The target was a Bradyrhizobium protein annotated as an SgcJ/EcaC family oxidoreductase, or possibly one domain of it.

Here is its sequence: MSVSIAQAGPKEDAARLVERWSKAFADADLDGIVSLYAPEATMIGTFGKVVMTKPEQIRKYFEATILNSRPNTVALQSAETLLIDERTVVLAGFDTISGVMKDGQPYSSVGRVTFVIAKQGSDWKIVHLHRSPLPKT

The site spanned a helix and the neighbouring strands, and the binder was an antibody Fv.

Here is the starting design: VH: QVQLVQSGAEVKKPGSSVKVSCKASGYTLDNPSTNWVRQAPGQGLEWMGRVNLNNGQTDYAEKFKKRVTITADKSTSTAYMELSSLRSEDTAVYYCARLNDEVFGWAYWGQGTLVTVSS VL: EIVLTQSPDFQSVTPKEKVTITCSANSAVEFVYWYQQKPDQSPKLWVHGTTNLASGVPSRFSGSGSGTDFTLTINSLEAEDAATYYCHHQGILTSTFGGGTKVEIK

Numbering runs sequentially along each chain, without an antibody scheme. The target's helix offered K11, E12, A15, V18 and E19, while its strands offered chiefly A75 through L83, plus L91 and F94. Every structure and every effect on binding that follows was computed, not measured. Each mutant was made from, and compared with, the best design so far, which I'll call the parent sequence.

## Mutant 1

We began with light-chain F31->T and L93->Q. The phenylalanine had rested on target A75, Q77 and T96, and the leucine on K11, E12, A15 and T81.

Given these mutations, the binder was predicted to bind far worse. No reliable complex emerged, so I can only infer that smaller or more polar side chains gave up useful packing.

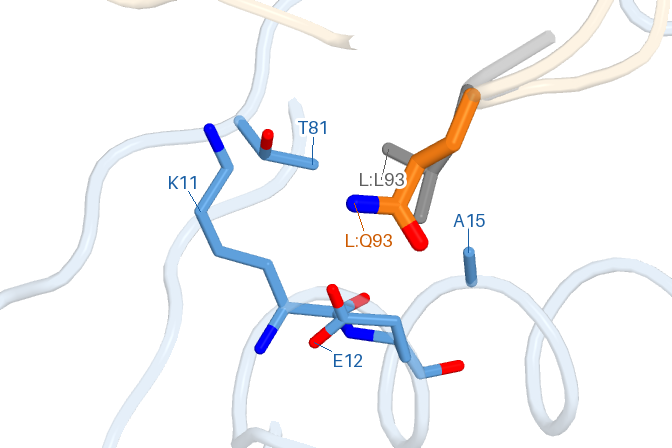
Light-chain L93->Q, with the old side chain gray, the new one orange, and target K11, E12, A15 and T81 blue. Dashes in these pictures mark polar contacts in a single prediction; a bond that most other predictions lack is treated as absent in the text.

## Mutant 2

Next came heavy-chain F104->L and light-chain F31->L. The first ring had lain against target Q77 and F94, the second against A75, Q77 and T96.

The computed consequence for complex formation was a loss. The binder's placement was uncertain, but since leucine is also hydrophobic, the breadth of one or both rings may have mattered.

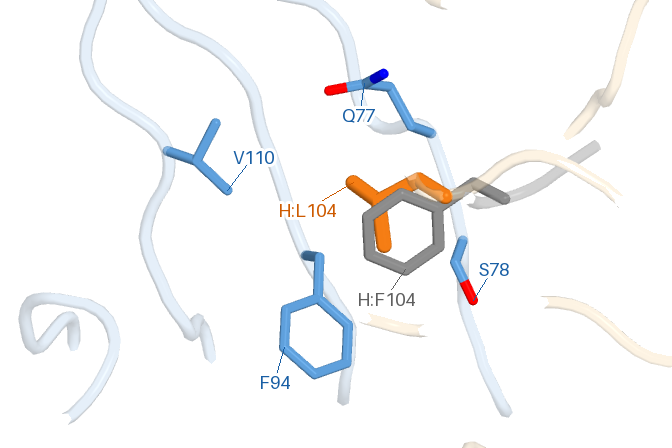
Heavy-chain F104->L beside target Q77, S78, F94 and V110.

## Mutant 3

Light-chain I92->Y and L93->W changed adjacent residues. The isoleucine had touched target A15, V18 and L76, and the leucine K11, E12, A15 and T81.

The predicted binding call was a large loss. There were no trustworthy new contacts to read. Perhaps the seam between helix and strand had too little room for these rings.

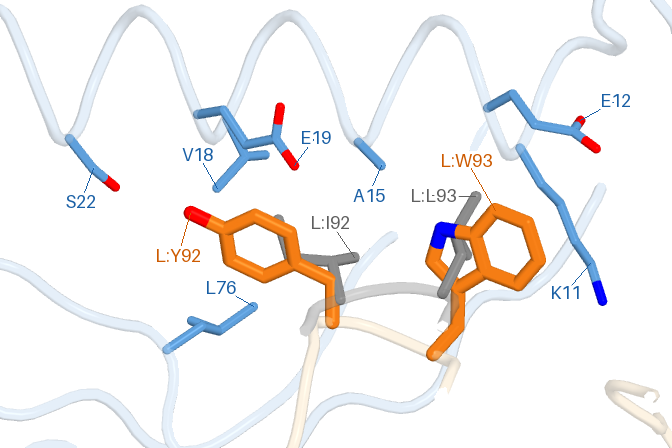
Light-chain I92->Y and L93->W near target K11, E12, A15, V18 and L76.

## Mutant 4

Light-chain F31->W replaced the ring on target A75, Q77 and T96, while light-chain L93->W replaced the leucine between the target's helix and T81.

Together they greatly weakened predicted binding, and the model settled on no dependable arrangement. Tryptophan's bulk was a plausible cause, at either position or both.

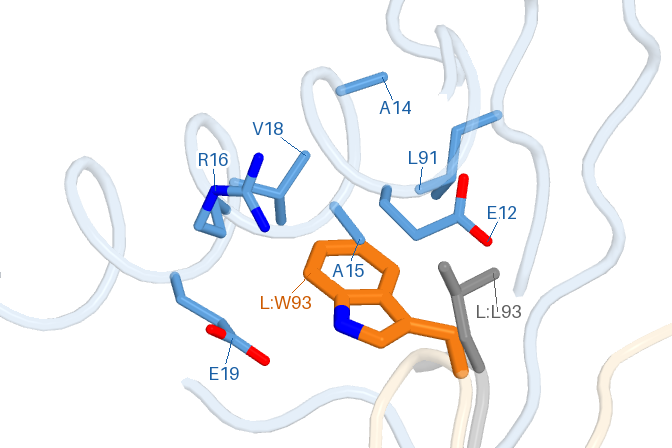
Light-chain L93->W, laid onto the earlier design's pose, near target E12, A15, V18 and E19.

## Mutant 5

Here the mutations were heavy-chain N55->H and light-chain I92->M. The asparagine had only grazed target L82, and the isoleucine had sat against A15, V18 and L76.

With this pair, the antibody was expected to bind better, and the mutant became the parent sequence. The histidine hydrogen-bonded to the backbone of target T81 and leaned on L82. The methionine kept the isoleucine's partners and also reached target V3, E19 and L91. Elsewhere, heavy-chain Q57 traded packing on target L82 for a hydrogen bond to K11, and heavy-chain N31 and T58 lost their bonds to target E80 and K11, respectively. The added contacts presumably outweighed those losses, though neither mutation could be credited alone.

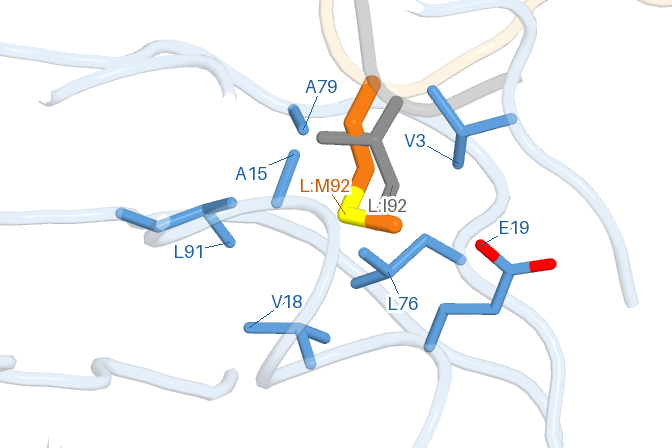
Light-chain I92->M among target V3, A15, V18, E19, L76 and L91.

## Mutant 6

Then came heavy-chain S33->H and light-chain L93->F. The serine had hydrogen-bonded to target E80, and the leucine had nestled against K11, E12, A15 and T81.

The modelled effect on the complex was a large loss. The antibody could not be placed with confidence, so crowding by either ring, or loss of the serine's bond, remained conjecture.

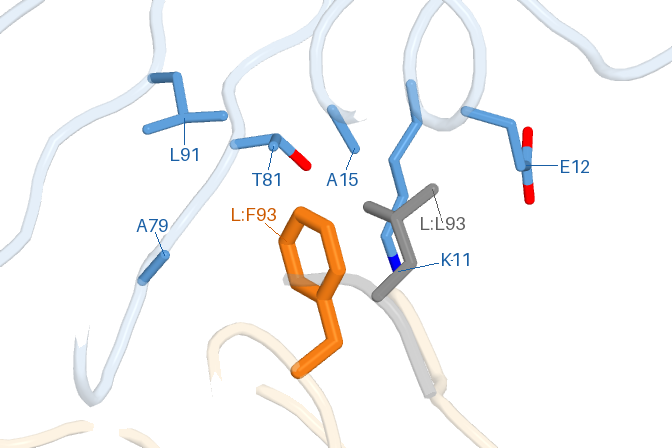
Light-chain L93->F beside target K11, E12, A15 and T81.

## Mutant 7

This mutant carried heavy-chain T58->A and D101->M. The threonine had just brushed target K11, and the aspartate had made no lasting contact.

The computed call was a gain, and both mutations joined the parent sequence. The alanine still only brushed target K11, but the methionine settled against F94. Heavy-chain Q57 returned to target L82, and light-chain Y33 recovered a hydrogen bond to target Q77 seen in the starting design. A nonpolar side chain probably suited the target's aromatic ring better than a charge did, although the methionine was never tested separately.

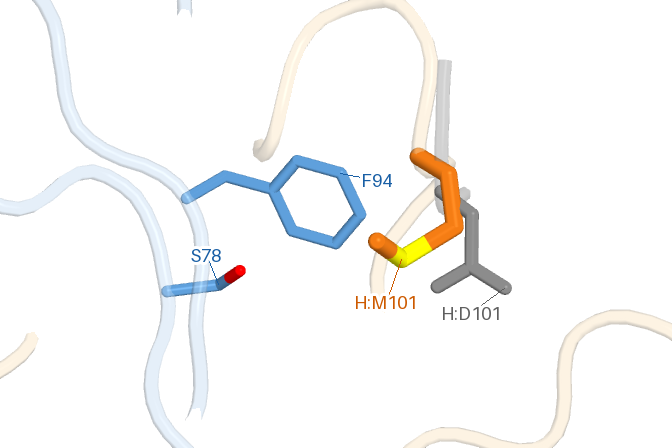
Heavy-chain D101->M beside target S78 and F94.

## Mutant 8

Now consider heavy-chain S33->L and light-chain M92->N. The serine had held target E80 through both backbone and side chain, and the methionine had covered A15, V18, E19, L76 and L91.

These mutations sharply weakened modelled binding. The leucine, along with heavy-chain P32, merely pressed against target E80, and the asparagine retained only L76. Both changes looked chemically mismatched: a carboxylate lost a hydrogen-bond donor, and a largely hydrophobic patch received a short polar group.

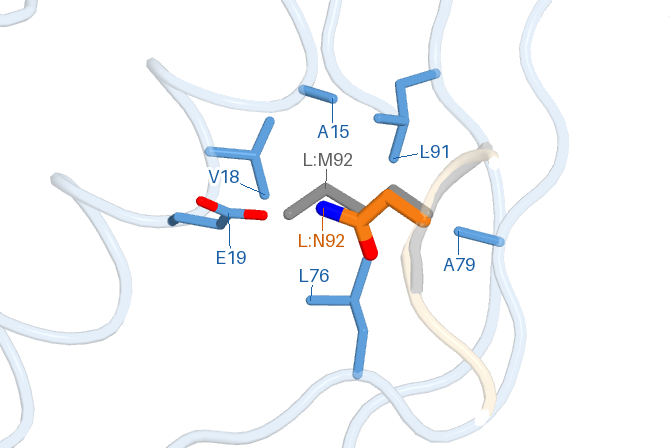
Light-chain M92->N among target A15, V18, E19, L76 and L91.

## Mutant 9

Light-chain Q90->K came with light-chain M92->I, a return to the starting residue. The glutamine had lacked a steady partner, while the methionine had stretched from the target's helix to L76 and L91.

So changed, the binder was predicted to bind better, and this became the parent sequence. The lysine hydrogen-bonded to the backbone of target Q77, and the isoleucine resumed its place on A15, V18 and L76. At target E80, heavy-chain P32 gained packing while heavy-chain S33 lost its backbone bond. Lysine's reach may have supplied a useful anchor, and methionine's wider footprint was apparently dispensable alongside it.

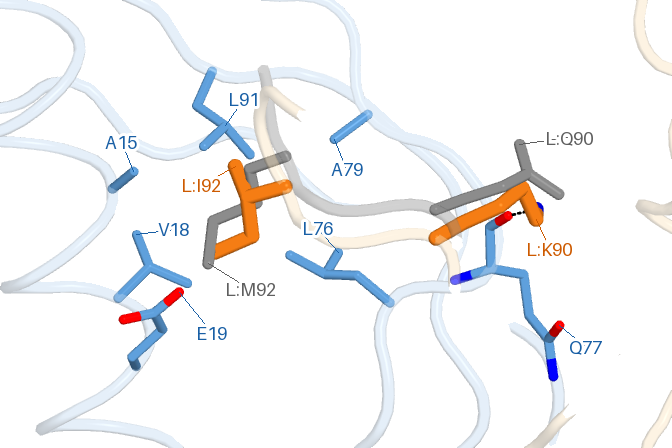
Light-chain M92->I and Q90->K with target A15, V18, L76 and Q77.

## Mutant 10

Heavy-chain S33->L appeared again, now with light-chain F31->S. The original serine had bonded to target E80, and the phenylalanine had covered A75 and Q77.

The predicted consequence for binding was a loss. The leucine touched target E80 without a hydrogen bond, the new serine found no stable contact, and heavy-chain R50 lost its bond to the backbone of target A79. Both polar anchoring and ring packing seemed to suffer.

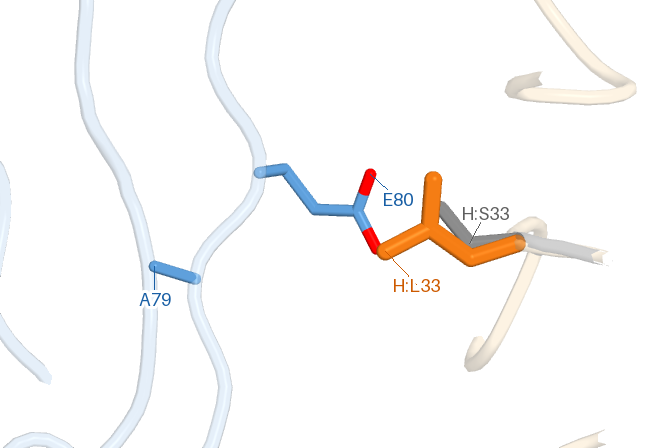
Heavy-chain S33->L beside target A79 and E80.

## Mutant 11

Next were heavy-chain D30->R and L99->I. The aspartate had had no consistent contact with the target, and the leucine had only skimmed Q77 and S78.

The modelled call was essentially no change, so the parent sequence stayed. The arginine remained unengaged, and the isoleucine skimmed the same residues. Even a charge reversal probably mattered little at a position so uninvolved.

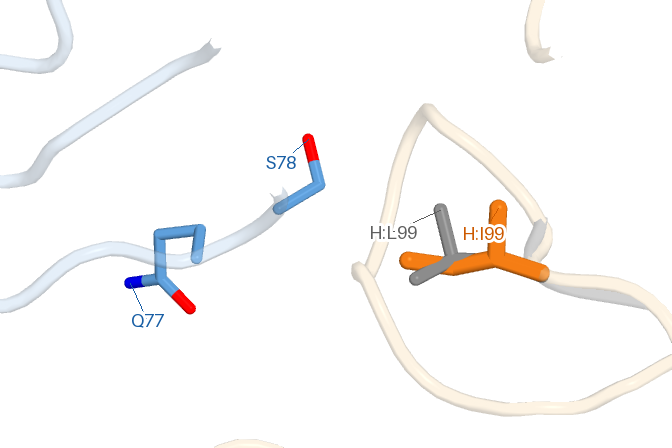
Heavy-chain L99->I beside target Q77 and S78.

## Mutant 12

Heavy-chain L99->K and F104->Y followed. The leucine had lightly met target Q77 and S78, while the phenylalanine had packed against both and against F94.

The pair weakened predicted binding. The tyrosine kept the ring's contacts and the lysine grazed target S78, but heavy-chain P32 came away from target E80, and heavy-chain M101 from target F94. The added charge or hydroxyl may have unsettled the surrounding packing.

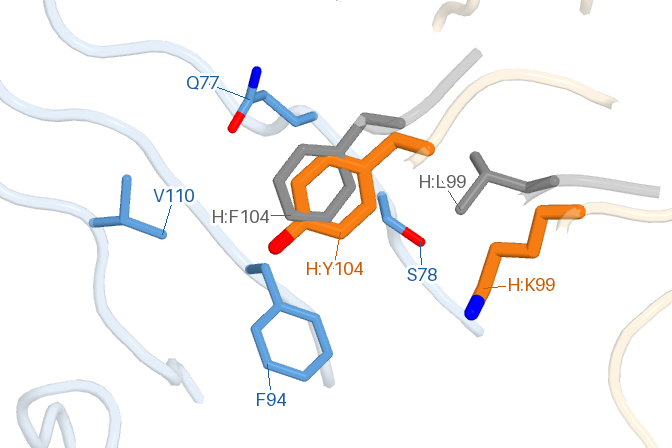
Heavy-chain F104->Y and L99->K with target Q77, S78, F94 and V110.

## Mutant 13

Heavy-chain N52->H and light-chain Y33->N changed residues that had hydrogen-bonded to target E80 and Q77, respectively.

Given these, the antibody was expected to bind worse. The histidine lay against target E80 without bonding, and the new asparagine, probably too short, made no steady contact. Heavy-chain P32 also left target E80, and heavy-chain H55 lost its bond to target T81. Polarity alone was apparently insufficient without suitable reach and geometry.

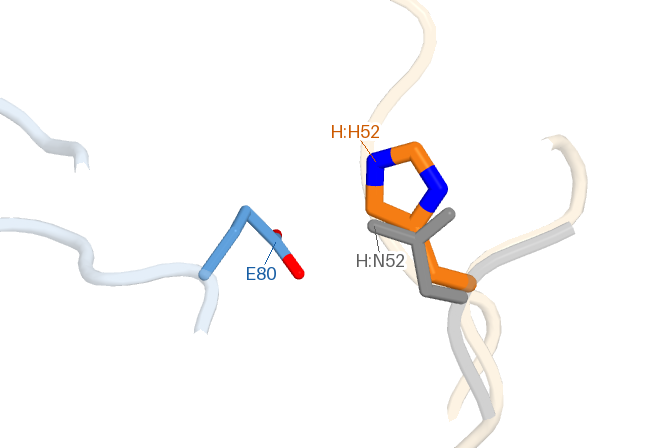
Heavy-chain N52->H beside target E80.

## Mutant 14

This mutant combined heavy-chain D59->F with light-chain L93->W. The aspartate had formed a salt bridge with target K11, and the leucine had contacted K11, E12, A15 and T81.

The computed consequence for the complex was a large loss. The phenylalanine rested on target K11, E12 and T81, while the tryptophan kept only E12 and A15. Heavy-chain Q57 lost its bond to target K11 and its packing on L83. New contacts at target S78 and T73 did not compensate, plausibly because K11 had been stripped of its polar partners.

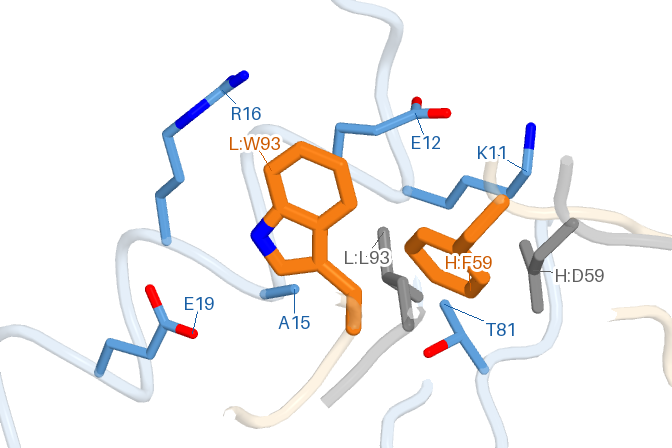
Light-chain L93->W and heavy-chain D59->F with target K11, E12, A15 and T81.

## Mutant 15

Here we had heavy-chain H55->F and light-chain F31->Y. The histidine had bonded to the backbone of target T81 and touched L82, and the phenylalanine had lain on A75 and Q77.

The predicted call was about the same binding, and the parent sequence stood. The new phenylalanine exchanged the hydrogen bond for packing across target E80, T81 and L82, while the tyrosine kept A75 and Q77. Contacts also shifted around target E80 and S78. These rings seemed to be workable substitutes, though opposing effects could have cancelled.

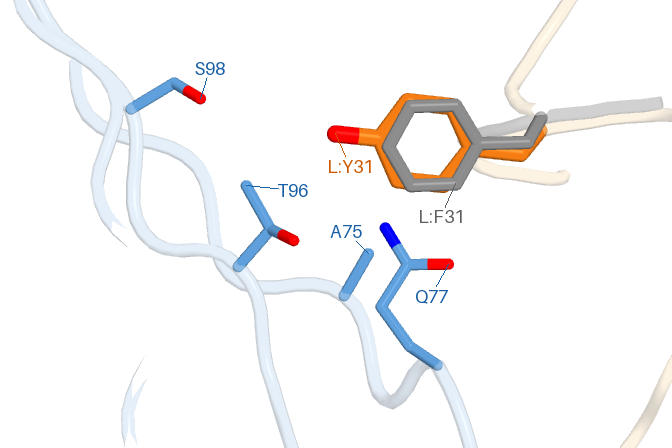
Light-chain F31->Y beside target A75, Q77, T96 and S98.

## What the predictions favored

The overall best was mutant 9, predicted to bind far better than the start. It carried heavy-chain N55->H, T58->A and D101->M, and light-chain Q90->K.

Here is its sequence: VH: QVQLVQSGAEVKKPGSSVKVSCKASGYTLDNPSTNWVRQAPGQGLEWMGRVNLNHGQADYAEKFKKRVTITADKSTSTAYMELSSLRSEDTAVYYCARLNMEVFGWAYWGQGTLVTVSS VL: EIVLTQSPDFQSVTPKEKVTITCSANSAVEFVYWYQQKPDQSPKLWVHGTTNLASGVPSRFSGSGSGTDFTLTINSLEAEDAATYYCHHKGILTSTFGGGTKVEIK

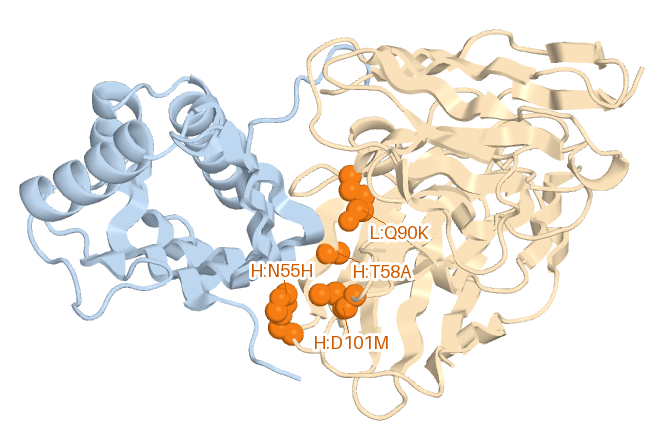
The whole final complex, with the target pale blue, the binder pale orange, and side chains that differ from the start as orange spheres.

So what did this target want? Along its helix, the predictions favored nonaromatic hydrophobic side chains: isoleucine or methionine at light-chain 92, and leucine at light-chain 93. Across target A75, Q77 and F94, they favored phenylalanine or tyrosine at light-chain 31, phenylalanine at heavy-chain 104 and methionine at heavy-chain 101. Over target L82, a ring suited heavy-chain 55.

They also favored well-placed polar partners: heavy-chain S33 and N52 for target E80, heavy-chain D59 and Q57 for target K11, and light-chain Y33 for target Q77. Heavy-chain R50 and light-chain K90 supplied long donors that reached the target's backbone.

Because the mutations came in pairs, the cautions were inferences too. The predictions argued against aromatic or polar replacements at light-chain 92 and 93, against removing the ring at light-chain 31, and against trading the polar partners of target E80 and K11 for bulk.